Engineer: The target is thymidylate kinase from a Planctomycetota bacterium: MAQFIVIEGIDGAGTSTQARRLAEALRDAGREVRETFEPTDGPVGLLIRSMLRKTEPPLPDPKAAKRLFARLFAADRHHHLHKPDDGVLSCLAANRDVVAARYVLSSLAYEGDDAIEQAFVLAQNAEFPTPDLTVYLDCPVSLALDRIRARGQTVELFENEAKLARVRAGYERALSGYPGVVLRLDAARAPEELTQDILSQIAR

The starting binder is a nanobody: QVQLQESGGGLVQAGGSLRLSCAASGSISGRQIYTWYRQAPGKQREWVATMNSEGETQYASSVEGRFTLSRDNAKNTVYLQMNSLKPEDTAVYYCNLVTWKGPYWGQGTQVTVSS

Structure prediction before any mutation:
Amino acid sequence: MAQFIVIEGIDGAGTSTQARRLAEALRDAGREVRETFEPTDGPVGLLIRSMLRKTEPPLPDPKAAKRLFARLFAADRHHHLHKPDDGVLSCLAANRDVVAARYVLSSLAYEGDDAIEQAFVLAQNAEFPTPDLTVYLDCPVSLALDRIRARGQTVELFENEAKLARVRAGYERALSGYPGVVLRLDAARAPEELTQDILSQIAR
Amino acid sequence: QVQLQESGGGLVQAGGSLRLSCAASGSISGRQIYTWYRQAPGKQREWVATMNSEGETQYASSVEGRFTLSRDNAKNTVYLQMNSLKPEDTAVYYCNLVTWKGPYWGQGTQVTVSS
Repeated sequence: MAQFIVIEGIDGAGTSTQARRLAEALRDAGREVRETFEPTDGPVGLLIRSMLRKTEPPLPDPKAAKRLFARLFAADRHHHLHKPDDGVLSCLAANRDVVAARYVLSSLAYEGDDAIEQAFVLAQNAEFPTPDLTVYLDCPVSLALDRIRARGQTVELFENEAKLARVRAGYERALSGYPGVVLRLDAARAPEELTQDILSQIAR
Repeated sequence: QVQLQESGGGLVQAGGSLRLSCAASGSISGRQIYTWYRQAPGKQREWVATMNSEGETQYASSVEGRFTLSRDNAKNTVYLQMNSLKPEDTAVYYCNLVTWKGPYWGQGTQVTVSS
């Protein structure tokens, strides 16, 4: 059976790297695999990225702006799941594994700051399928910052550190009571070891 | 599937109290976020109070200090204790439960506060 596998973690945790490594390893094992990510390169995903590149929020009320993003990420996810040919559901139906960097847990971690916003985000995403496996890359904030800087990105240290810490706490809340299968890995370990642990979990 | 049943509404004089109940039946597991909303005739639905799985609560400013959420996990029931009721609290009160499987809504219970 084709598997839907999602890699989650804060920025700098290595989600894109592990998605790529896992997809390559599955292909080397003879599988058909679609490597993908959210926000996507689709029309909604491009709109999200366009908004995130701006220094000003899309709306003056911060709560309204976060809800706009929560709705946009859910819309991008809906399109990603349902688009023909290379959408997640089409791939799975064609017996192709899907490895995605980020999915519903990202929306809870980034947008679910308090109880009412958690309810809002969950309701926006409630009908979407649960992955067969979610890999959570648990990354300390200091390591994530070091990795972001090594990519040559400019970082406003205080703001980005506080944001990474808030999102990391958001992941812990989102994982609590999550009904899907989760493999939690220490992101400080060598990338090769992480990929091997994921493969061992899938082989079971 | 999950079903929600509200109860405890009714007619009460200003300054009085009511306790609303939202009982959930069916298969419920994992994250459970209960929210009360209310809707007065001719007005938009208004958020009242929310309790997440960790027991953290959040209230609208119009009810904070007067309304209290609590729950009984053994009964899968959330309570909204409403004290110092005012005529402007008159509305149909709706219970909403959000889980990983979806949002669920009750049919509502009428609260009427007379002056």

Numbering runs sequentially along each chain, without an antibody scheme. Where do they meet?

Analyst: On a largely helical patch. The binder's CDR1 reaches target Q118, A119, L122, R173 and S176. Its CDR2 and framework W47 cover the stretch around target D114, A115 and I116, while W100 in CDR3 rests among target V104, L105, L108, L122, Y178 and P179. Every structure and binding verdict here is a computed prediction, not a measurement. Each variant is compared with the parent sequence, the best design up to that point.

Engineer: How is binding affected by R31M/I33V/K101R?

Analyst: Positively, in the prediction, so this becomes the parent sequence. In CDR1, M31 gives up arginine's hydrogen bonds to the backbone of target R173 and S176, but lies against L108, Q118, L122 and A174. V33 adds target A115 to its neighbours, and R101 in CDR3 stays peripheral. Flexible, nonpolar methionine plausibly suits this greasy surface, though no single edit can take the credit.

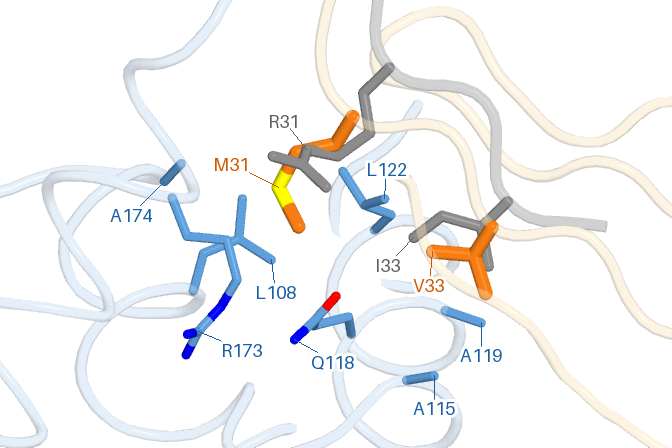
R31M/I33V near target L108, Q118, A119 and L122, with old side chains gray, new ones orange and target residues blue. These views use one predicted model apiece and draw its polar contacts as dashes; a bond that most other predictions lack is treated as absent in the text.

Engineer: What verdict would you give V98L, in CDR3?

Analyst: Unfavourable; predicted binding goes down. Leucine meets the same target residues as valine, A119 and L122, so its extra bulk may simply crowd that helix.

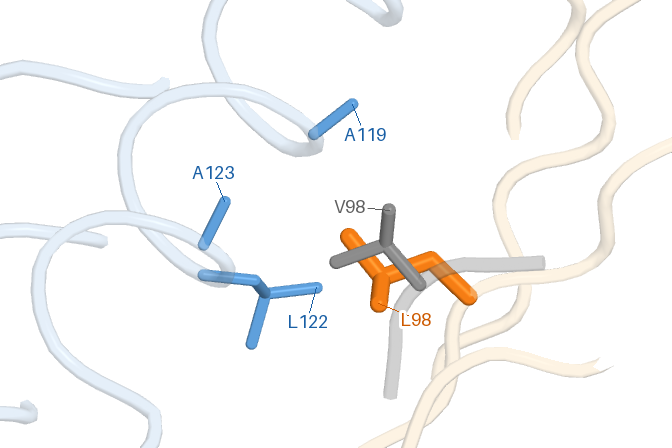
V98L beside target A119, L122 and A123.

Engineer: Does N52K, in CDR2, represent an improvement?

Analyst: No, a large predicted regression. N52 sits against target A115 and hydrogen-bonds to Q118. With lysine, the binder has no reliable modelled placement, so I can only infer that a long, charged side chain suits this spot poorly.

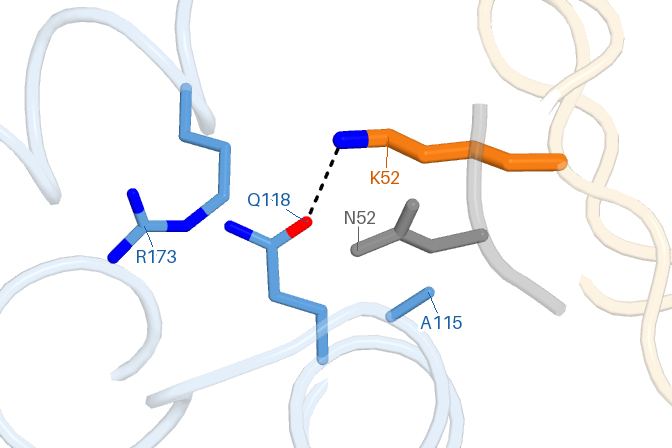
N52K with target A115, Q118 and R173.

Engineer: Is G30K/T50Y/E56D an improvement over the parent sequence?

Analyst: No, it's a big predicted step backward, again without a trustworthy pose. In the parent, G30 makes a backbone hydrogen bond with target G177, T50 nestles against A115 and I116, and E56 touches D114. Tyrosine might be too large at 50, but the edits can't be separated.

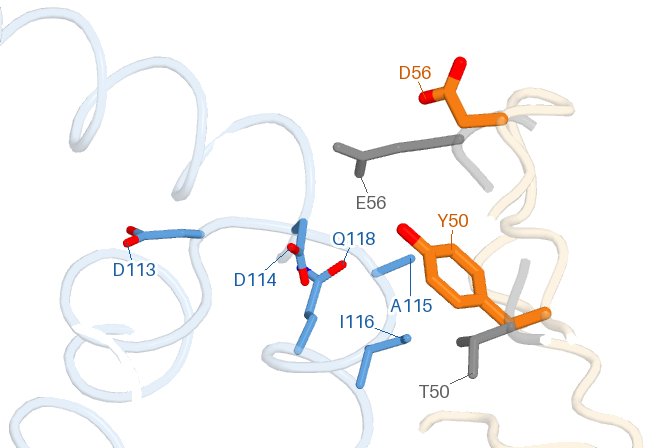
T50Y/E56D near target D114, A115 and I116.

Engineer: Would the binder bind better or worse after N52D?

Analyst: Much worse, the prediction says, and the binding geometry becomes uncertain. Aspartate is about asparagine's size, but it is charged and lacks the amide's hydrogen-bond donor. With both charges faring badly, a neutral partner for target Q118 seems important.

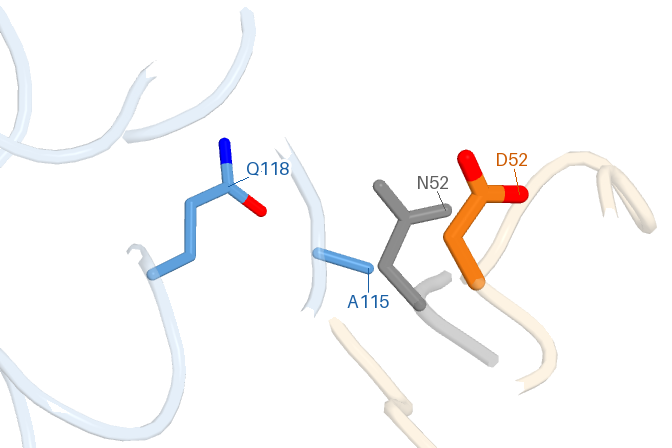
N52D next to target A115 and Q118.

Engineer: How is binding affected by M51L, in CDR2?

Analyst: It isn't, really, as modelled, so the parent stays. M51 only grazes target A115, and leucine makes no consistent contact. The binder's M31 loses touch with target L122, at no evident cost.

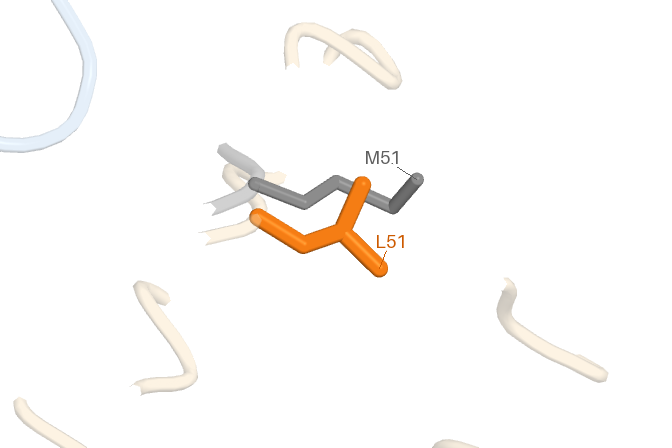
M51L, with no target residue near enough to be drawn.

Engineer: What's your verdict on V33Y?

Analyst: Neutral; predicted binding is flat, and valine stays. Tyrosine hydrogen-bonds to target Q118 and reaches L122 but leaves A115. Binder residues 31, 98 and 100 each shed a contact too, so gains and losses may cancel.

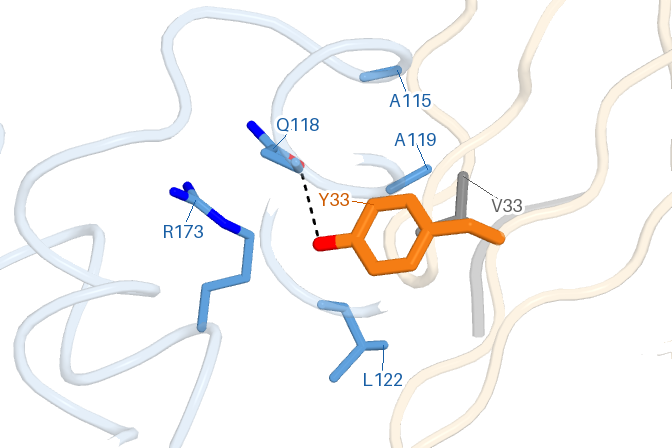
V33Y among target A115, Q118, A119 and L122.

Engineer: Does G30A, in CDR1, improve binding?

Analyst: No; it's predicted to be neither better nor worse, and isn't kept. The backbone hydrogen bond with target G177 disappears, leaving alanine just brushing S176 and G177. That bond appears dispensable here.

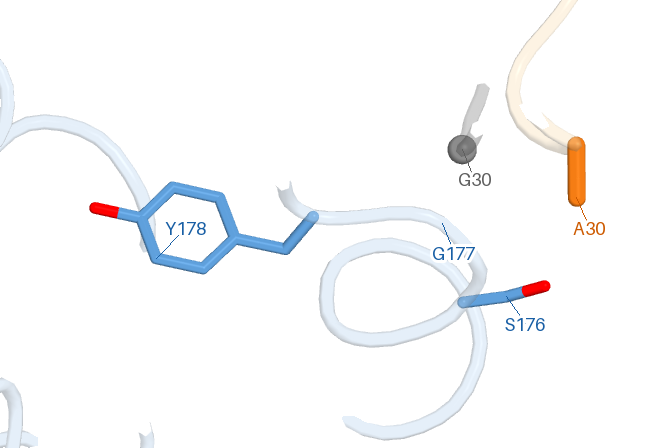
G30A beside target S176, G177 and Y178.

Engineer: Is G102A, in CDR3, an improvement over the parent sequence?

Analyst: No, it's computed to be on par, so glycine remains. Either residue merely skims target A126, and an added methyl at this edge probably has little to engage.

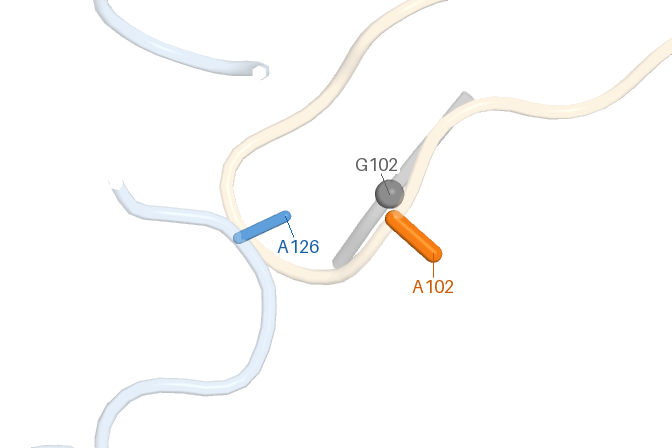
G102A near target A126.

Engineer: Would the binder bind better or worse after W100F?

Analyst: Far better, by the prediction, making this the new parent sequence. Phenylalanine keeps target L105, L108, L122, Y178 and P179 while letting go of V104 and A174. Its smaller, wholly nonpolar ring may settle more comfortably into this hydrophobic pocket, even though it touches less.

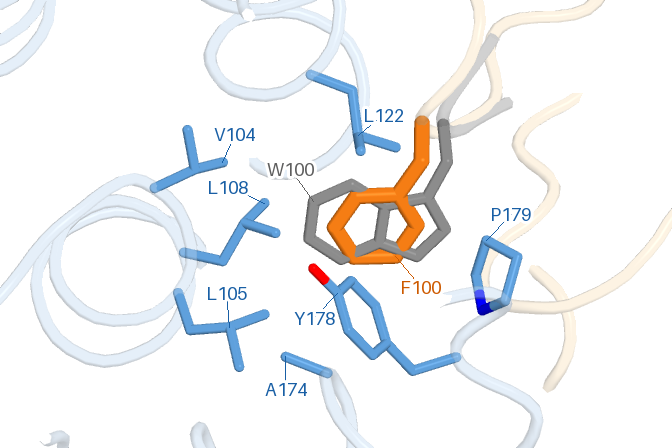
W100F among target L105, L108, L122, Y178 and P179.

Engineer: How is binding affected by M31Y?

Analyst: Very negatively, as modelled. Tyrosine gains a hydrogen bond to target Q118 and stays against R173, but loses methionine's contacts with L108, L122 and A174. The rigid ring seems a poor substitute for a chain that can bend to the surface.

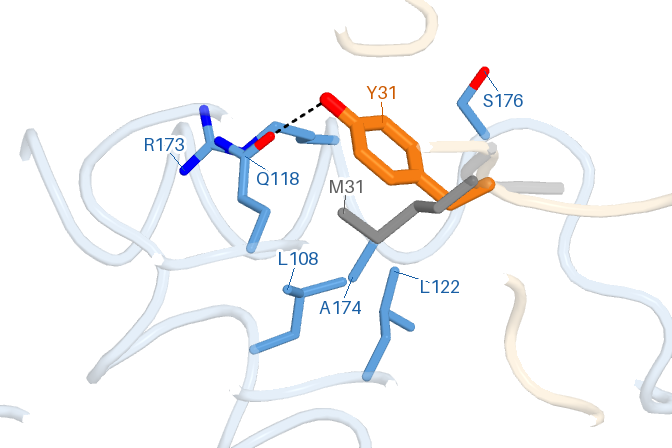
M31Y with target L108, Q118, L122, R173 and A174.

Engineer: What verdict would you give V98A?

Analyst: Favourable; predicted binding goes up, and the parent sequence takes on alanine. It still touches target A119 and L122, dropping only A123. Given leucine's result, a smaller side chain probably lets the helix sit more easily against the binder.

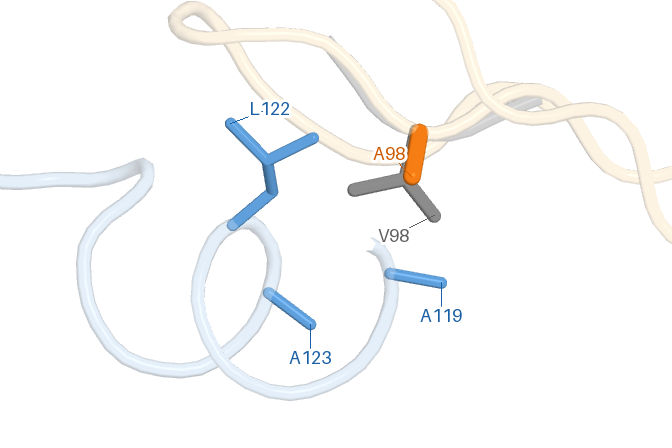
V98A facing target A119, L122 and A123.

Engineer: With A98 in place, does M31Y represent an improvement?

Analyst: No, a predicted regression. Tyrosine again hydrogen-bonds to target Q118 and leans on R173, giving up L108 and A174. The binder's E56 also parts from target D114. The new polar bond apparently doesn't repay the losses.

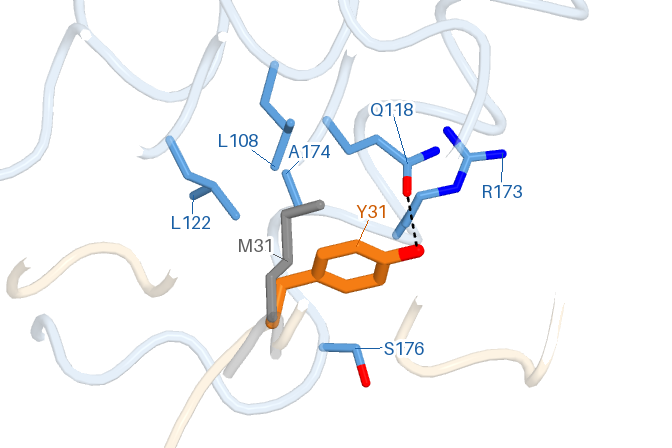
M31Y near target L108, Q118, R173 and A174.

Engineer: Is V33I/E54W/R101K an improvement over the parent sequence?

Analyst: No, a step backward in the prediction. I33 keeps valine's neighbours, and K101 loses what was only a faint contact. In CDR2, W54 still lies against target R173 but cannot form glutamate's salt bridge. That is a plausible cause, though it isn't isolated, and E56 leaves target D114 as well.

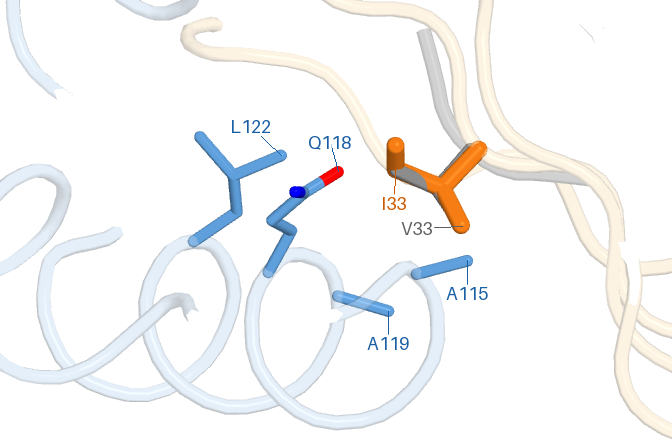
V33I beside target A115, Q118 and A119.

Engineer: Would the binder bind better or worse after G30K alone?

Analyst: Worse, the prediction suggests. The backbone bond to target G177 goes, and lysine only brushes that loop, while the binder's M31 trades target Q118 for L122 and G177. Alanine lost the same bond and M31's Q118 contact harmlessly, so lysine's length or charge may matter; the contacts don't settle it.

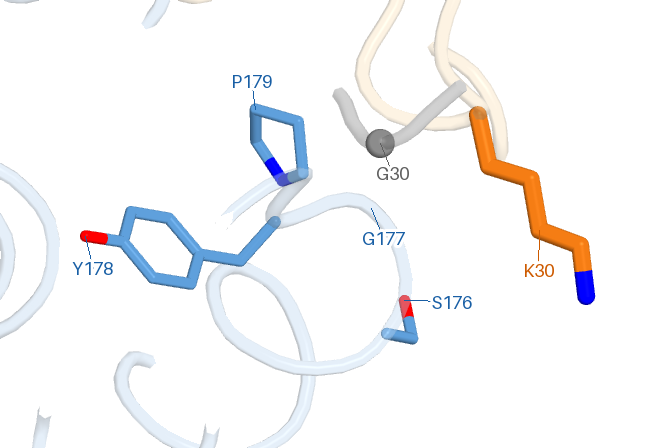
G30K by target S176, G177, Y178 and P179.

Engineer: How is binding affected by M31Y/V33I/A98P?

Analyst: Very negatively, in the model. Y31 hydrogen-bonds to target Q118 and S176 but abandons L108 and A174. I33 loses A115, and P98 keeps alanine's neighbours. Hydrogen bonds from binder G30 to target G177 and from binder Q58 to target A115 also vanish. Tyrosine is already suspect, though proline could distort the base of CDR3.

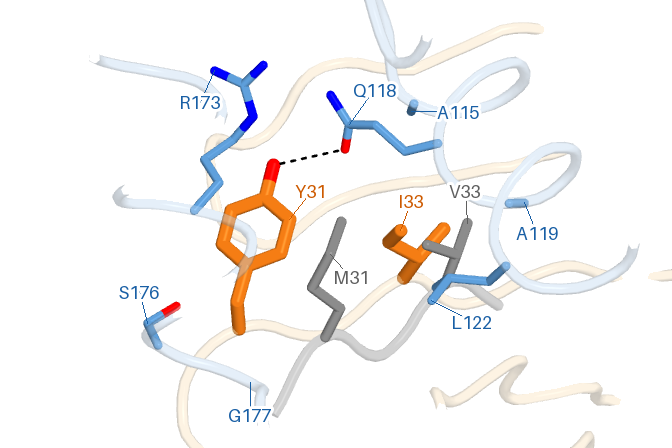
M31Y/V33I near target A115, Q118, A119, R173 and S176.

Engineer: What's your verdict on S29W/M31Y/E54W?

Analyst: Strongly unfavourable; predicted binding falls. W29 in CDR1 hardly reaches the target, W54 forfeits the salt bridge with target R173, and E56 loses D114. Here Y31 keeps methionine's contacts and adds L122 and a Q118 hydrogen bond, so lost packing at 31 can't explain this result. The salt bridge may contribute, but the blame can't be divided.

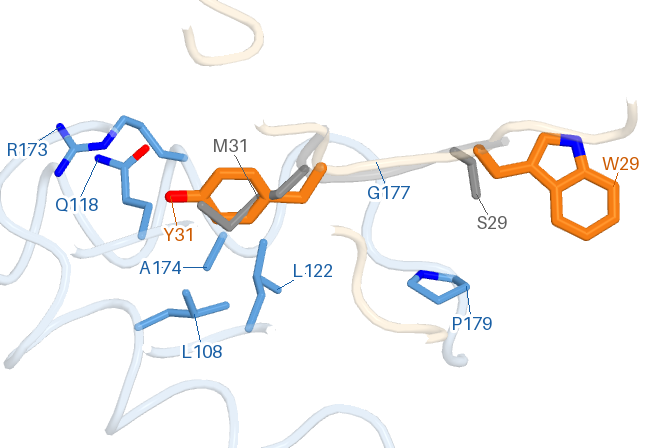
S29W/M31Y with target L108, Q118, L122, A174 and G177.

Engineer: Does F100W represent an improvement?

Analyst: No, a predicted regression. Tryptophan regains target V104 and A174, yet fares worse. Phenylalanine comes out ahead with either valine or alanine at 98, which suggests that fit matters more than reach in this pocket.

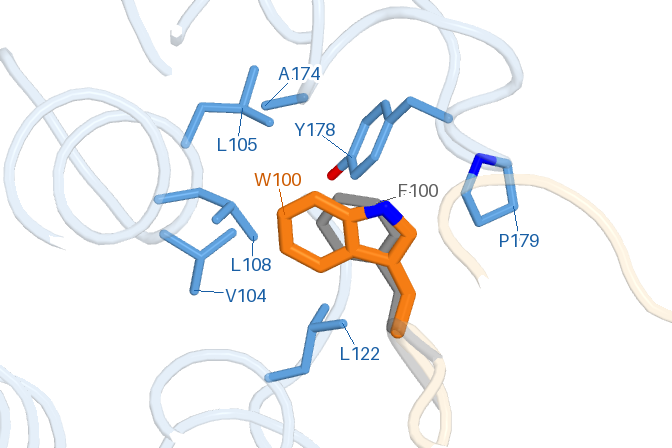
F100W among target V104, L105, L108, L122, A174 and Y178.

Engineer: Which design comes out best overall?

Analyst: The one carrying R31M/I33V/V98A/W100F/K101R, predicted to bind far better than the start, with a confidently modelled interface: QVQLQESGGGLVQAGGSLRLSCAASGSISGMQVYTWYRQAPGKQREWVATMNSEGETQYASSVEGRFTLSRDNAKNTVYLQMNSLKPEDTAVYYCNLATFRGPYWGQGTQVTVSS

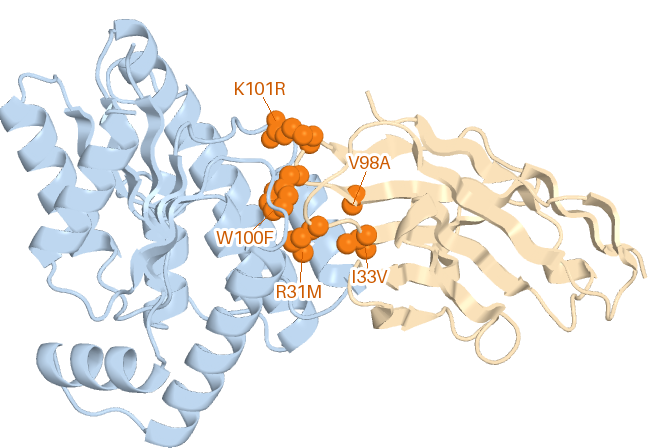
The final complex, with the target pale blue, the binder pale orange and side chains that differ from the start as orange spheres.

Engineer: What does this target want from a binder?

Analyst: The predictions favour compact nonpolar packing: phenylalanine at binder position 100 for the pocket around target L105, L108, L122, Y178 and P179, alanine at 98 against A119 and L122, and methionine at 31 over L108 and A174. Position 33 accepts valine or tyrosine.

On the polar side, they favour a neutral amide at 52 for target Q118, and probably glutamate at 54 for R173. Binder W47, T50 and Q58 cover the D114 to I116 stretch, though none is varied alone. The conservative edits at 51 and 102 make little difference.

They disfavour charge at 52, lysine at 30, tyrosine at 31, leucine at 98 and tryptophan at 100. On this surface, an extra contact or hydrogen bond doesn't by itself mean better predicted binding.